Nanobody mutations against a glyoxalase family protein

The nanobody covers a surface of helices and neighbouring loops, where exposed hydrophobic side chains lie among charged ones. The target is a glyoxalase/bleomycin resistance protein/dioxygenase from Pseudomonadota. All structures and changes in binding here are predictions rather than measurements.

Target sequence: MAVQLNHTIVWSSDQTMSARFLAEILGRPAPTRFGHFDVVELDNGVSLDFADAKGSIHPQHYAFLISDADFDAVLSRIRERGLEYWADPMRHRPGEINHNNGGRGVYFPDPDGHFLEVITRPYGSSAAEPVASG

Starting nanobody: EVQLVESGGGLVQPGGSLRLSCTASGMIFRILKMGWYRQAPGNQRELAATITSKGSTNYADSVKGRFTISRDKNTVYLQMNSLKPEDTAVYYCHLLQLTRSGTFRAYWGQGTQVTVSS

Here is the predicted structure of the unmutated complex.
């Protein structure tokens, strides 16, 4: 078995609301309580354990690989809720998505400023068909 | 329906100060975050400062130490000190709430102009 990420903590100012936010946008089941965490479980068995921070929260980046159909649904939920989103991590292309790696991707913030991303193809993927240059 | 009304913008000399305020009214259930974003001519809208319902704050690097965000119920304030010409922008109030129907929604004000000029 290769090394696999099993779980990670997401620090939040309100763990219950932040977990609900992510679950709602990604279309995941409602978060569950595990110990002191509110947990969002992903389809590959990795969990995000939301916990209240005592001090400042340093924004982190979380990227989620999803299907094309799920991408349409996620983007629709982002737009319907008036949430900000960008095609790029530097926020130079607001209200746009990207087509990196032969797929689609988009960035958006969680309530504490964590920079979330959904993509339909892994970074470094070759497109199944050649991408026309220029 | 939610309404955000900004005030406190204006013209100020470099080194001066302004205090912005924004009051949210209407169908408000649970505010998660309020804040201020700004857009200078020719630029994209960018975060200036936000504050969560639990008091956690976030500032753009360009304003840290000069701007202070605070909140009193449905009103958010931005104290802007040591203003510079590059702070010139339209400042937009922002609110993220959980609605009574259980949906997260974000709202924007119409903006208030801040001009820093000698």
């Amino acid at each position: 078995m290769a090394v696999q990420l099993n779980h990670t903590i997401v620090w939040s100012s309100d763990q219950t609301m932040s977990a609900r936010f992510l679950a709602e946008i990604l279309g995941r089941p409602a978060p569950t309580r595990f110990g002191h965490f509110d947990v969002v479980e992903l389809d590959n068995g990795v969990s995000l354990d939301f916990a209240d921070a005592k001090g400042s929260i340093h924004p982190q980046h979380y990227a989620f690989l999803i299907s094309d159909a799920d991408f349409d649904a996620v983007l629709s939920r982002i737009r319907e809720r008036g949430l900000e989103y960008w095609a790029d991590p530097m926020r130079h292309r607001p209200g746009e998505i990207n087509h990196n790696n032969g797929g689609r991707g988009v960035y958006f913030p969680d309530p504490d400023g964590h920079f979330l991303e959904v993509i339909t193809r892994p970074y470094g993927s070759s497109a199944a068909e050649p991408v026309a240059s220029g | 329906e939610v309404q955000l009304v900004e005030s406190g913008g204006g013209l100020v000399q470099p080194g001066g100060s302004l205090r912005l305020s924004c009051t949210a009214s209407g169908m408000i259930f649970r505010i998660l975050k309020m804040g201020w974003y700004r857009q200078a001519p020719g630029n994209q809208r960018e975060l200036a400062a936000t504050i969560t319902s639990k008091g956690s704050t976030n500032y753009a690097d360009s304003v840290k130490g000069r701007f202070t965000i605070s909140r009193d119920k449905n009103t958010v304030y931005l104290q802007m000190n040591s203003l510079k010409p590059e702070d010139t922008a339209v400042y937009y109030c922002h609110l993220l709430q959980l609605t009574r129907s259980g949906t997260f929604r974000a709202y924007w004000g119409q903006g208030t102009q801040v001009t820093v000029s000698s």

Numbering runs sequentially along each chain, without an antibody numbering scheme. Mutations are always in the binder, and each mutant is compared with the parent sequence, meaning the best design so far.

Q: Are Leu32Gly, Lys54Gln and Phe104Leu deleterious to binding of the target?

A: Yes, they are predicted to be strongly deleterious, and the parent sequence stays. In it, Leu32 in CDR1 rests against target Met17 and Pro111, Lys54 in CDR2 forms a salt bridge with target Asp14, and Phe104 in CDR3 covers target Arg20, Phe21 and Glu24. The mutant has no reliable pose, plausibly because it gives up both hydrophobic bulk and a charge.

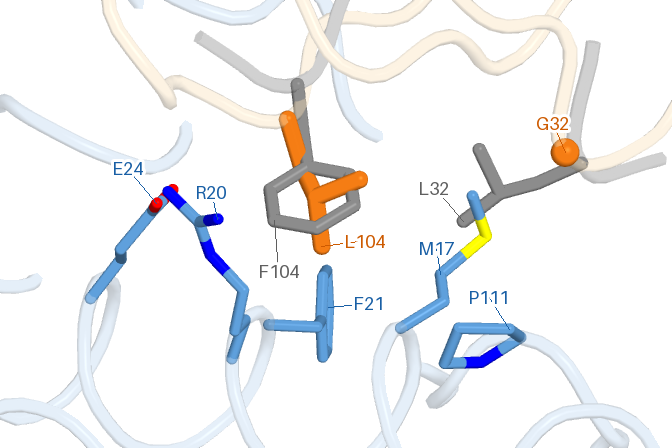
Phe104Leu and Leu32Gly with target Met17, Arg20, Phe21, Glu24 and Pro111; old side chains are gray, new ones orange and target residues blue. Only one of the repeated predictions is pictured each time, with dashes for its possible hydrogen bonds; the text follows the consensus of the predictions, so the two can differ.

Q: How do Lys33Met, Leu96Gly and Thr103Gln alter the way the binder recognises the target?

A: Predicted recognition worsens sharply, and the mutant is dropped. Lys33 in CDR1 hydrogen bonds to the backbone of target Pro111, while in CDR3 Leu96 lies against that proline and Thr103 against target Arg81. No dependable complex emerges. Methionine cannot donate a side-chain hydrogen bond and glycine has no side chain, so the hold on Pro111 may fail.

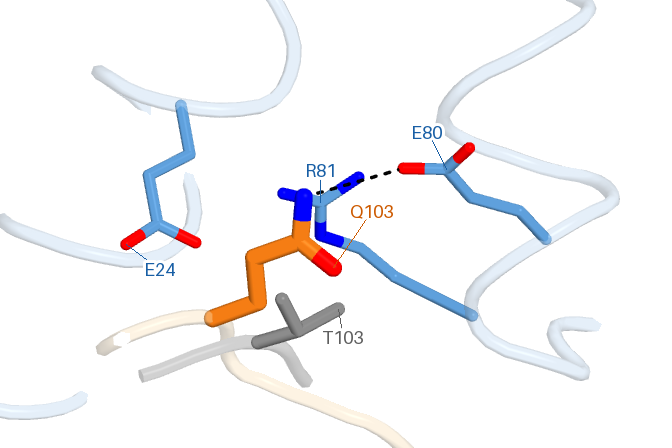
Thr103Gln with target Glu24, Glu80 and Arg81.

Q: What do Lys54Tyr, Leu98Glu and Arg105Tyr do to the interaction with the target?

A: They greatly loosen the modelled interaction and are discarded. In the parent's CDR3, Leu98 touches target Met17 and Arg20, and Arg105 hydrogen bonds to the backbone of target Glu80. The mutant's placement is uncertain, but Tyr54 cannot form a salt bridge with target Asp14, and Glu98 may suit a methionine neighbour poorly.

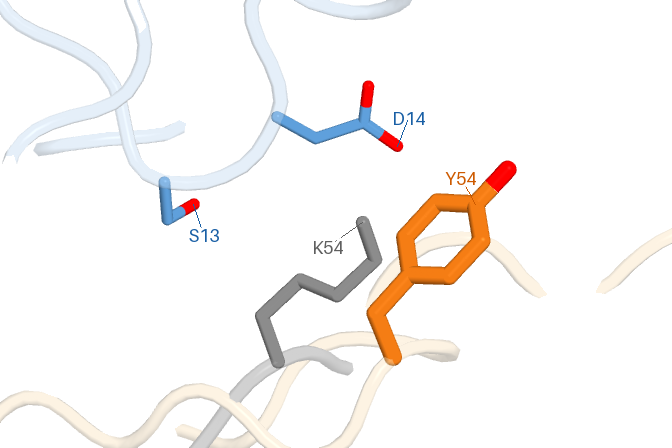
Lys54Tyr with target Ser13 and Asp14.

Q: Do Thr52Val, Phe104Ser and Ala106Pro harm binding?

A: Yes, the predicted harm is severe, so the parent sequence remains. Thr52 in CDR2 hydrogen bonds to target Ser13, and Ala106 in CDR3 pairs backbone to backbone with target Arg81. The mutant has no credible pose. Valine lacks the hydroxyl, serine lacks the ring and proline lacks a backbone NH, any of which could matter.

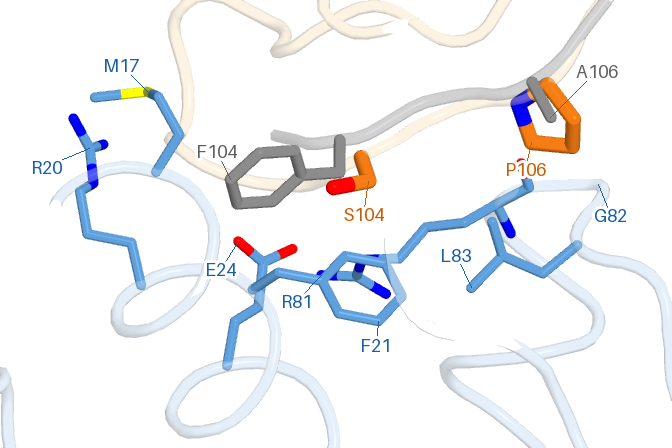
Phe104Ser and Ala106Pro, laid onto the parent's pose, with target Phe21, Arg81 and their neighbours.

Q: How do Leu96Phe and Gly102Tyr change recognition?

A: Predicted recognition worsens, and neither is kept. Phe96 retains target Pro111 and adds target Phe21. In CDR3, Tyr102 makes a backbone hydrogen bond to target Arg20, which glycine only grazes. In the binder's framework, however, Tyr37 loses target Glu84, which pairs with Arg45 instead, and Gln44 leaves target Pro94. That rearrangement may outweigh the local gains.

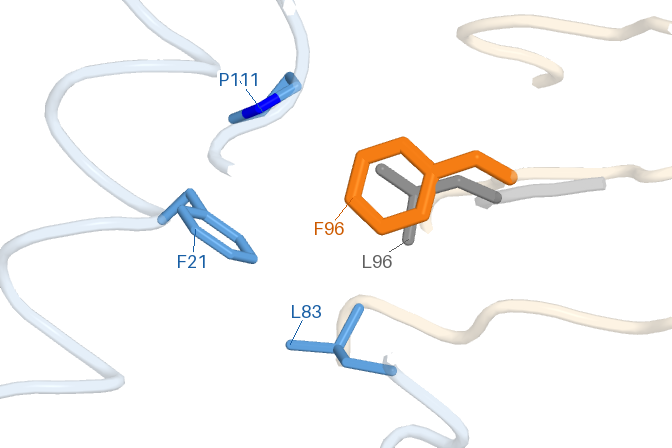
Leu96Phe with target Phe21, Leu83 and Pro111.

Q: What do Leu32Ile, Lys54His and Arg105Glu do to the interaction?

A: They are computed to loosen it greatly and are set aside. No trustworthy pose shows how Ile32 meets target Met17. Histidine is mostly uncharged, making it a poor replacement opposite target Asp14, and Glu105 brings a negative charge to where arginine binds the backbone of target Glu80.

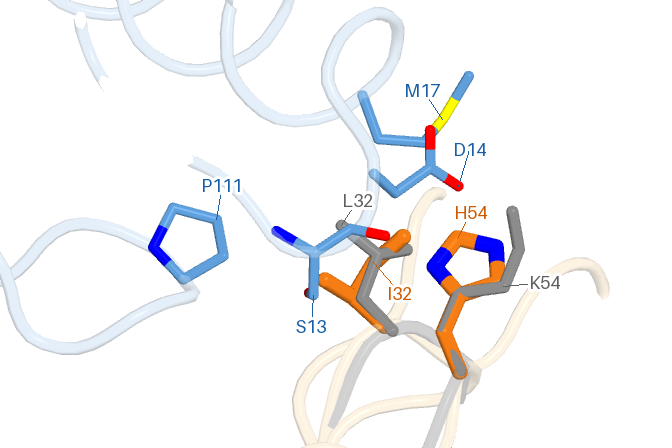
Lys54His and Leu32Ile, laid onto the parent's pose, with target Ser13, Asp14, Met17 and Pro111.

Q: Are Leu96Phe, Leu98Trp and Phe104Leu deleterious?

A: Yes, predicted binding falls, and the parent sequence stands. The original residues together cover target Met17, Arg20, Phe21, Glu24 and Pro111. The replacements are also hydrophobic, yet the pose is unreliable, suggesting that shape matters here.

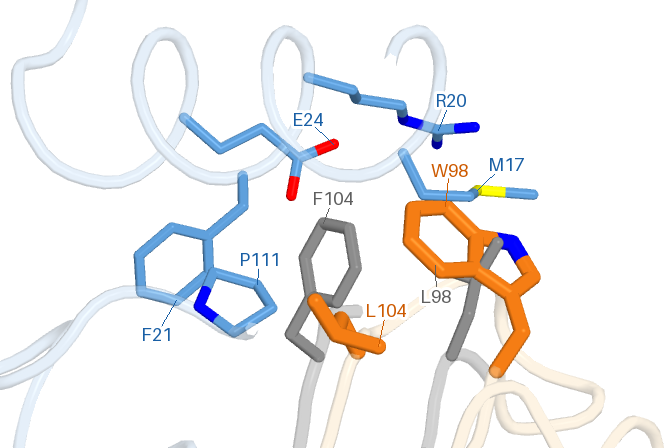
Phe104Leu and Leu98Trp with target Met17, Arg20, Phe21, Glu24 and Pro111.

Q: How do Leu98Gly, Thr103Arg and Ala106Leu alter recognition?

A: Modelled recognition becomes far worse, and the mutant is dropped. It cannot be placed with confidence. Gly98 removes the side chain that meets target Met17 and Arg20, while larger residues at 103 and 106 could crowd target Arg81 and Leu83. Their effects cannot be separated.

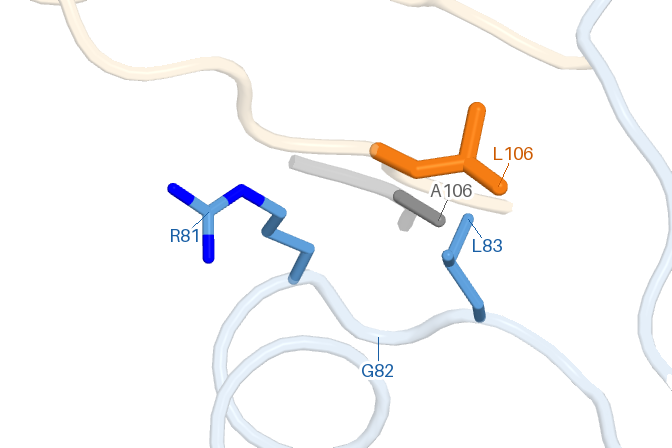
Ala106Leu with target Arg81, Gly82 and Leu83.

Q: What do Gly55Asp and Thr99Asp do to the interaction?

A: They tighten the predicted interaction, and this mutant becomes the parent sequence. Neither position, in CDR2 and CDR3 respectively, touches the target consistently before or after, and binder Tyr37 loses its hold on target Glu84. The contacts do not explain the gain.

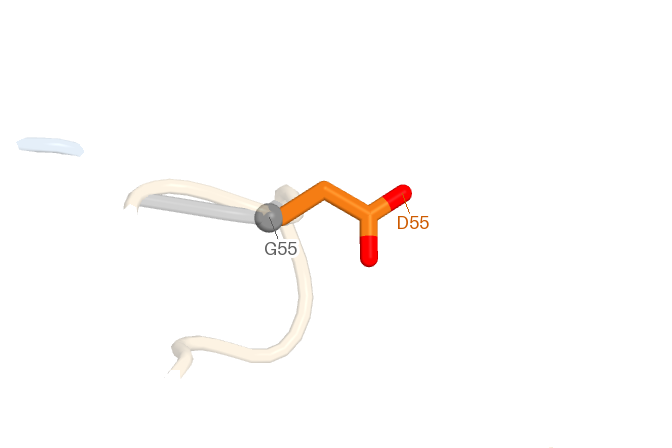
Gly55Asp, with no target residue close enough to be drawn.

Q: Are Gly102Leu and Arg105Trp deleterious to binding?

A: Yes, strongly so in the prediction, and both are rejected. In this parent, Gly102 makes a backbone hydrogen bond to target Arg20, which Leu102 merely brushes. Trp105 lies against target Glu80 and Arg81 but lacks arginine's hydrogen bond. Binder Tyr37 regains target Glu84, while Lys54 loses its salt bridge to target Asp14. The added packing seems a poor exchange for these polar bonds.

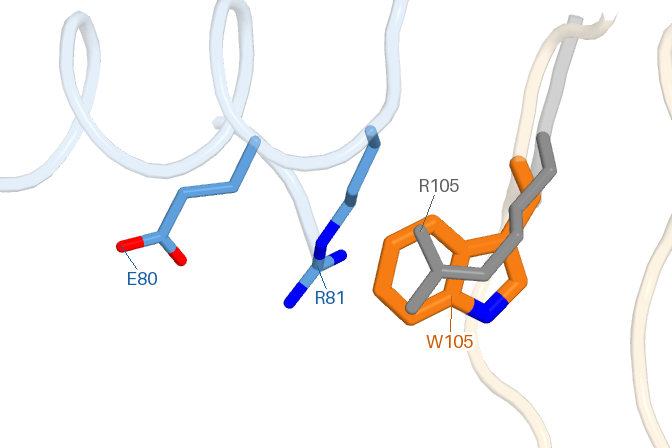
Arg105Trp with target Glu80 and Arg81.

Q: How do Ser56Val, Gly102Glu and Thr103Arg alter recognition?

A: Predicted recognition improves, and all three enter the parent sequence. Val56 in CDR2 settles against target Ser13, which serine scarcely reaches. Glu102 keeps the backbone bond to target Arg20 and adds a salt bridge. Arg103 lies against target Arg81 despite their like charges, and binder Gln44 gains a hydrogen bond to the backbone of target Arg91. Thr103Arg also appears in a rejected mutant, so the accompanying mutations evidently matter.

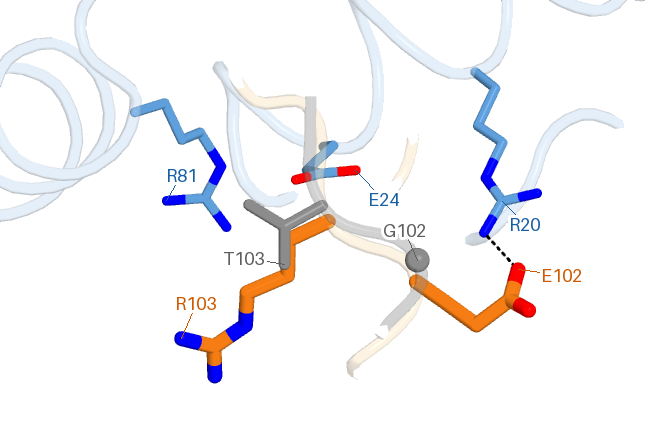
Thr103Arg and Gly102Glu with target Arg20, Glu24 and Arg81.

Q: What do Leu32Asn, Gln97Leu and Arg100Pro do to the interaction?

A: They tighten the modelled interaction and are carried forward. Asn32 touches target Met17 as leucine does, and CDR3 positions 97 and 100 have no lasting target contact before or after. Binder Arg103 gains a salt bridge with target Glu80, perhaps because the loop settles differently.

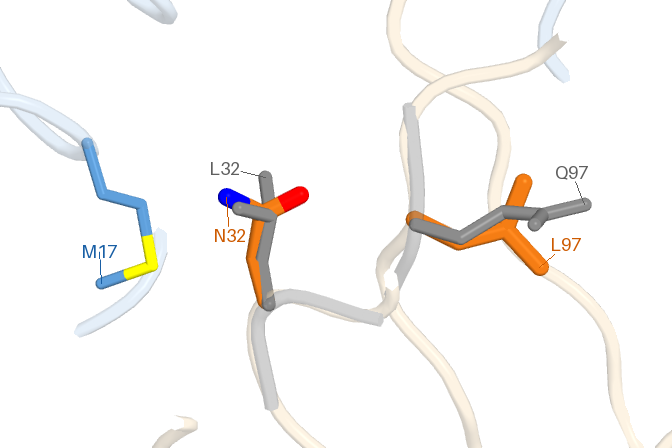
Leu32Asn and Gln97Leu with target Met17.

Q: Are Arg103Lys and Phe104Leu deleterious?

A: Yes, they are predicted to be highly deleterious, and the parent sequence stays. Lys103 loses the bridge to target Glu80 but remains beside the like charge of target Arg81. Leu104 keeps target Phe21 and reaches Pro111, but gives up Met17, Arg20 and Glu24. Binder Arg30 replaces Lys54 opposite target Asp14. Even chemically similar replacements appear able to shift this interface.

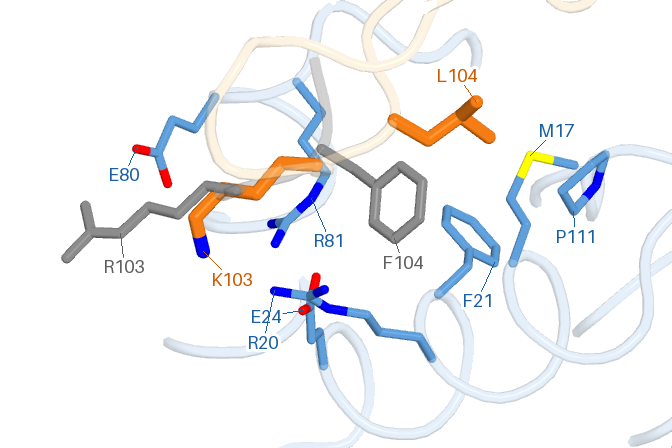
Phe104Leu and Arg103Lys with target Phe21, Glu80, Arg81 and nearby residues.

Q: How do Asn32Arg, Val56Ile and Phe104Tyr alter recognition?

A: Predicted recognition worsens greatly, and none is kept. Each enlarges a side chain already touching the target: 32 at Met17, 56 at Ser13 and 104 around Phe21. Crowding is plausible, though no reliable pose is available to check it.

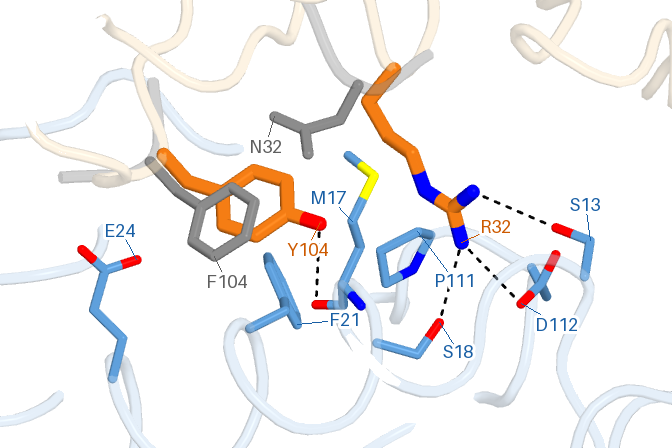
Phe104Tyr and Asn32Arg with target Met17, Phe21, Glu24, Pro111 and nearby residues.

Q: What do Glu102Tyr, Arg103Ile and Ala106Ile do to the interaction?

A: They are expected to loosen it greatly and are discarded. By now Glu102 only skims target Glu24, so its earlier salt bridge is not a lasting feature. The mutant's pose is unresolved, but Ile103 cannot bridge to target Glu80, and branched Ile106 may disturb the backbone pairing with target Arg81.

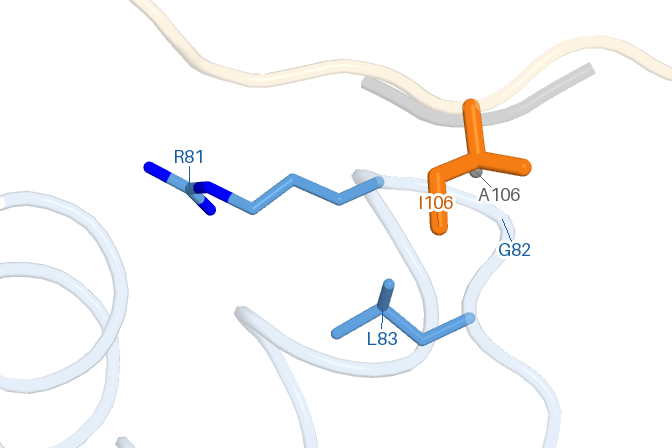
Ala106Ile with target Arg81, Gly82 and Leu83.

The best design carries Leu32Asn, Gly55Asp, Ser56Val, Gln97Leu, Thr99Asp, Arg100Pro, Gly102Glu and Thr103Arg. It is predicted to bind far better than the start, with a confidently modelled interface.

Final nanobody: EVQLVESGGGLVQPGGSLRLSCTASGMIFRINKMGWYRQAPGNQRELAATITSKDVTNYADSVKGRFTISRDKNTVYLQMNSLKPEDTAVYYCHLLLLDPSERFRAYWGQGTQVTVSS

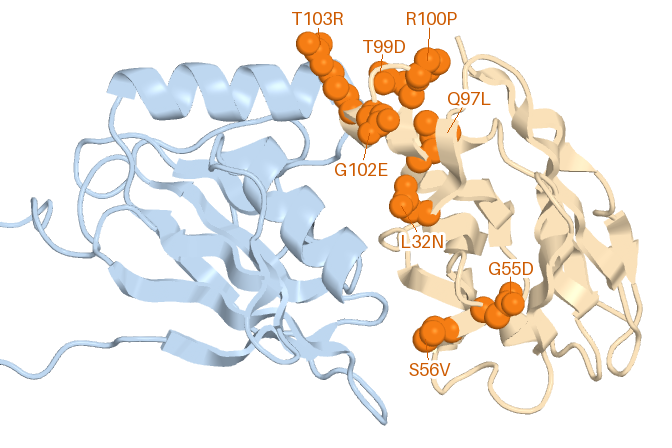
The final complex, with the target pale blue, the binder pale orange and side chains that differ from the start as orange spheres.

Every mutant combines mutations, so preferences at individual positions are inferences. The predictions favor phenylalanine at binder position 104, across target Met17, Arg20, Phe21 and Glu24, with Leu96 and the hydrogen-bonding Lys33 at target Pro111. They favor Lys54 opposite target Asp14, Arg103 and Arg105 at target Glu80, and a small Ala106 pairing with the backbone of target Arg81. Modest side chains suit 32 and 56, where asparagine and valine meet target Met17 and Ser13. In the framework, Gln44 bonds to the backbone of target Met90 and Arg91, and Trp108 rests on target Glu84.

The predictions argue against replacing Phe104 or Leu98, removing the positive charge at 54 or 105, and adding bulk at 96 or 106. The mutants they favor leave those residues alone and vary the positions around them, including some with no steady target contact.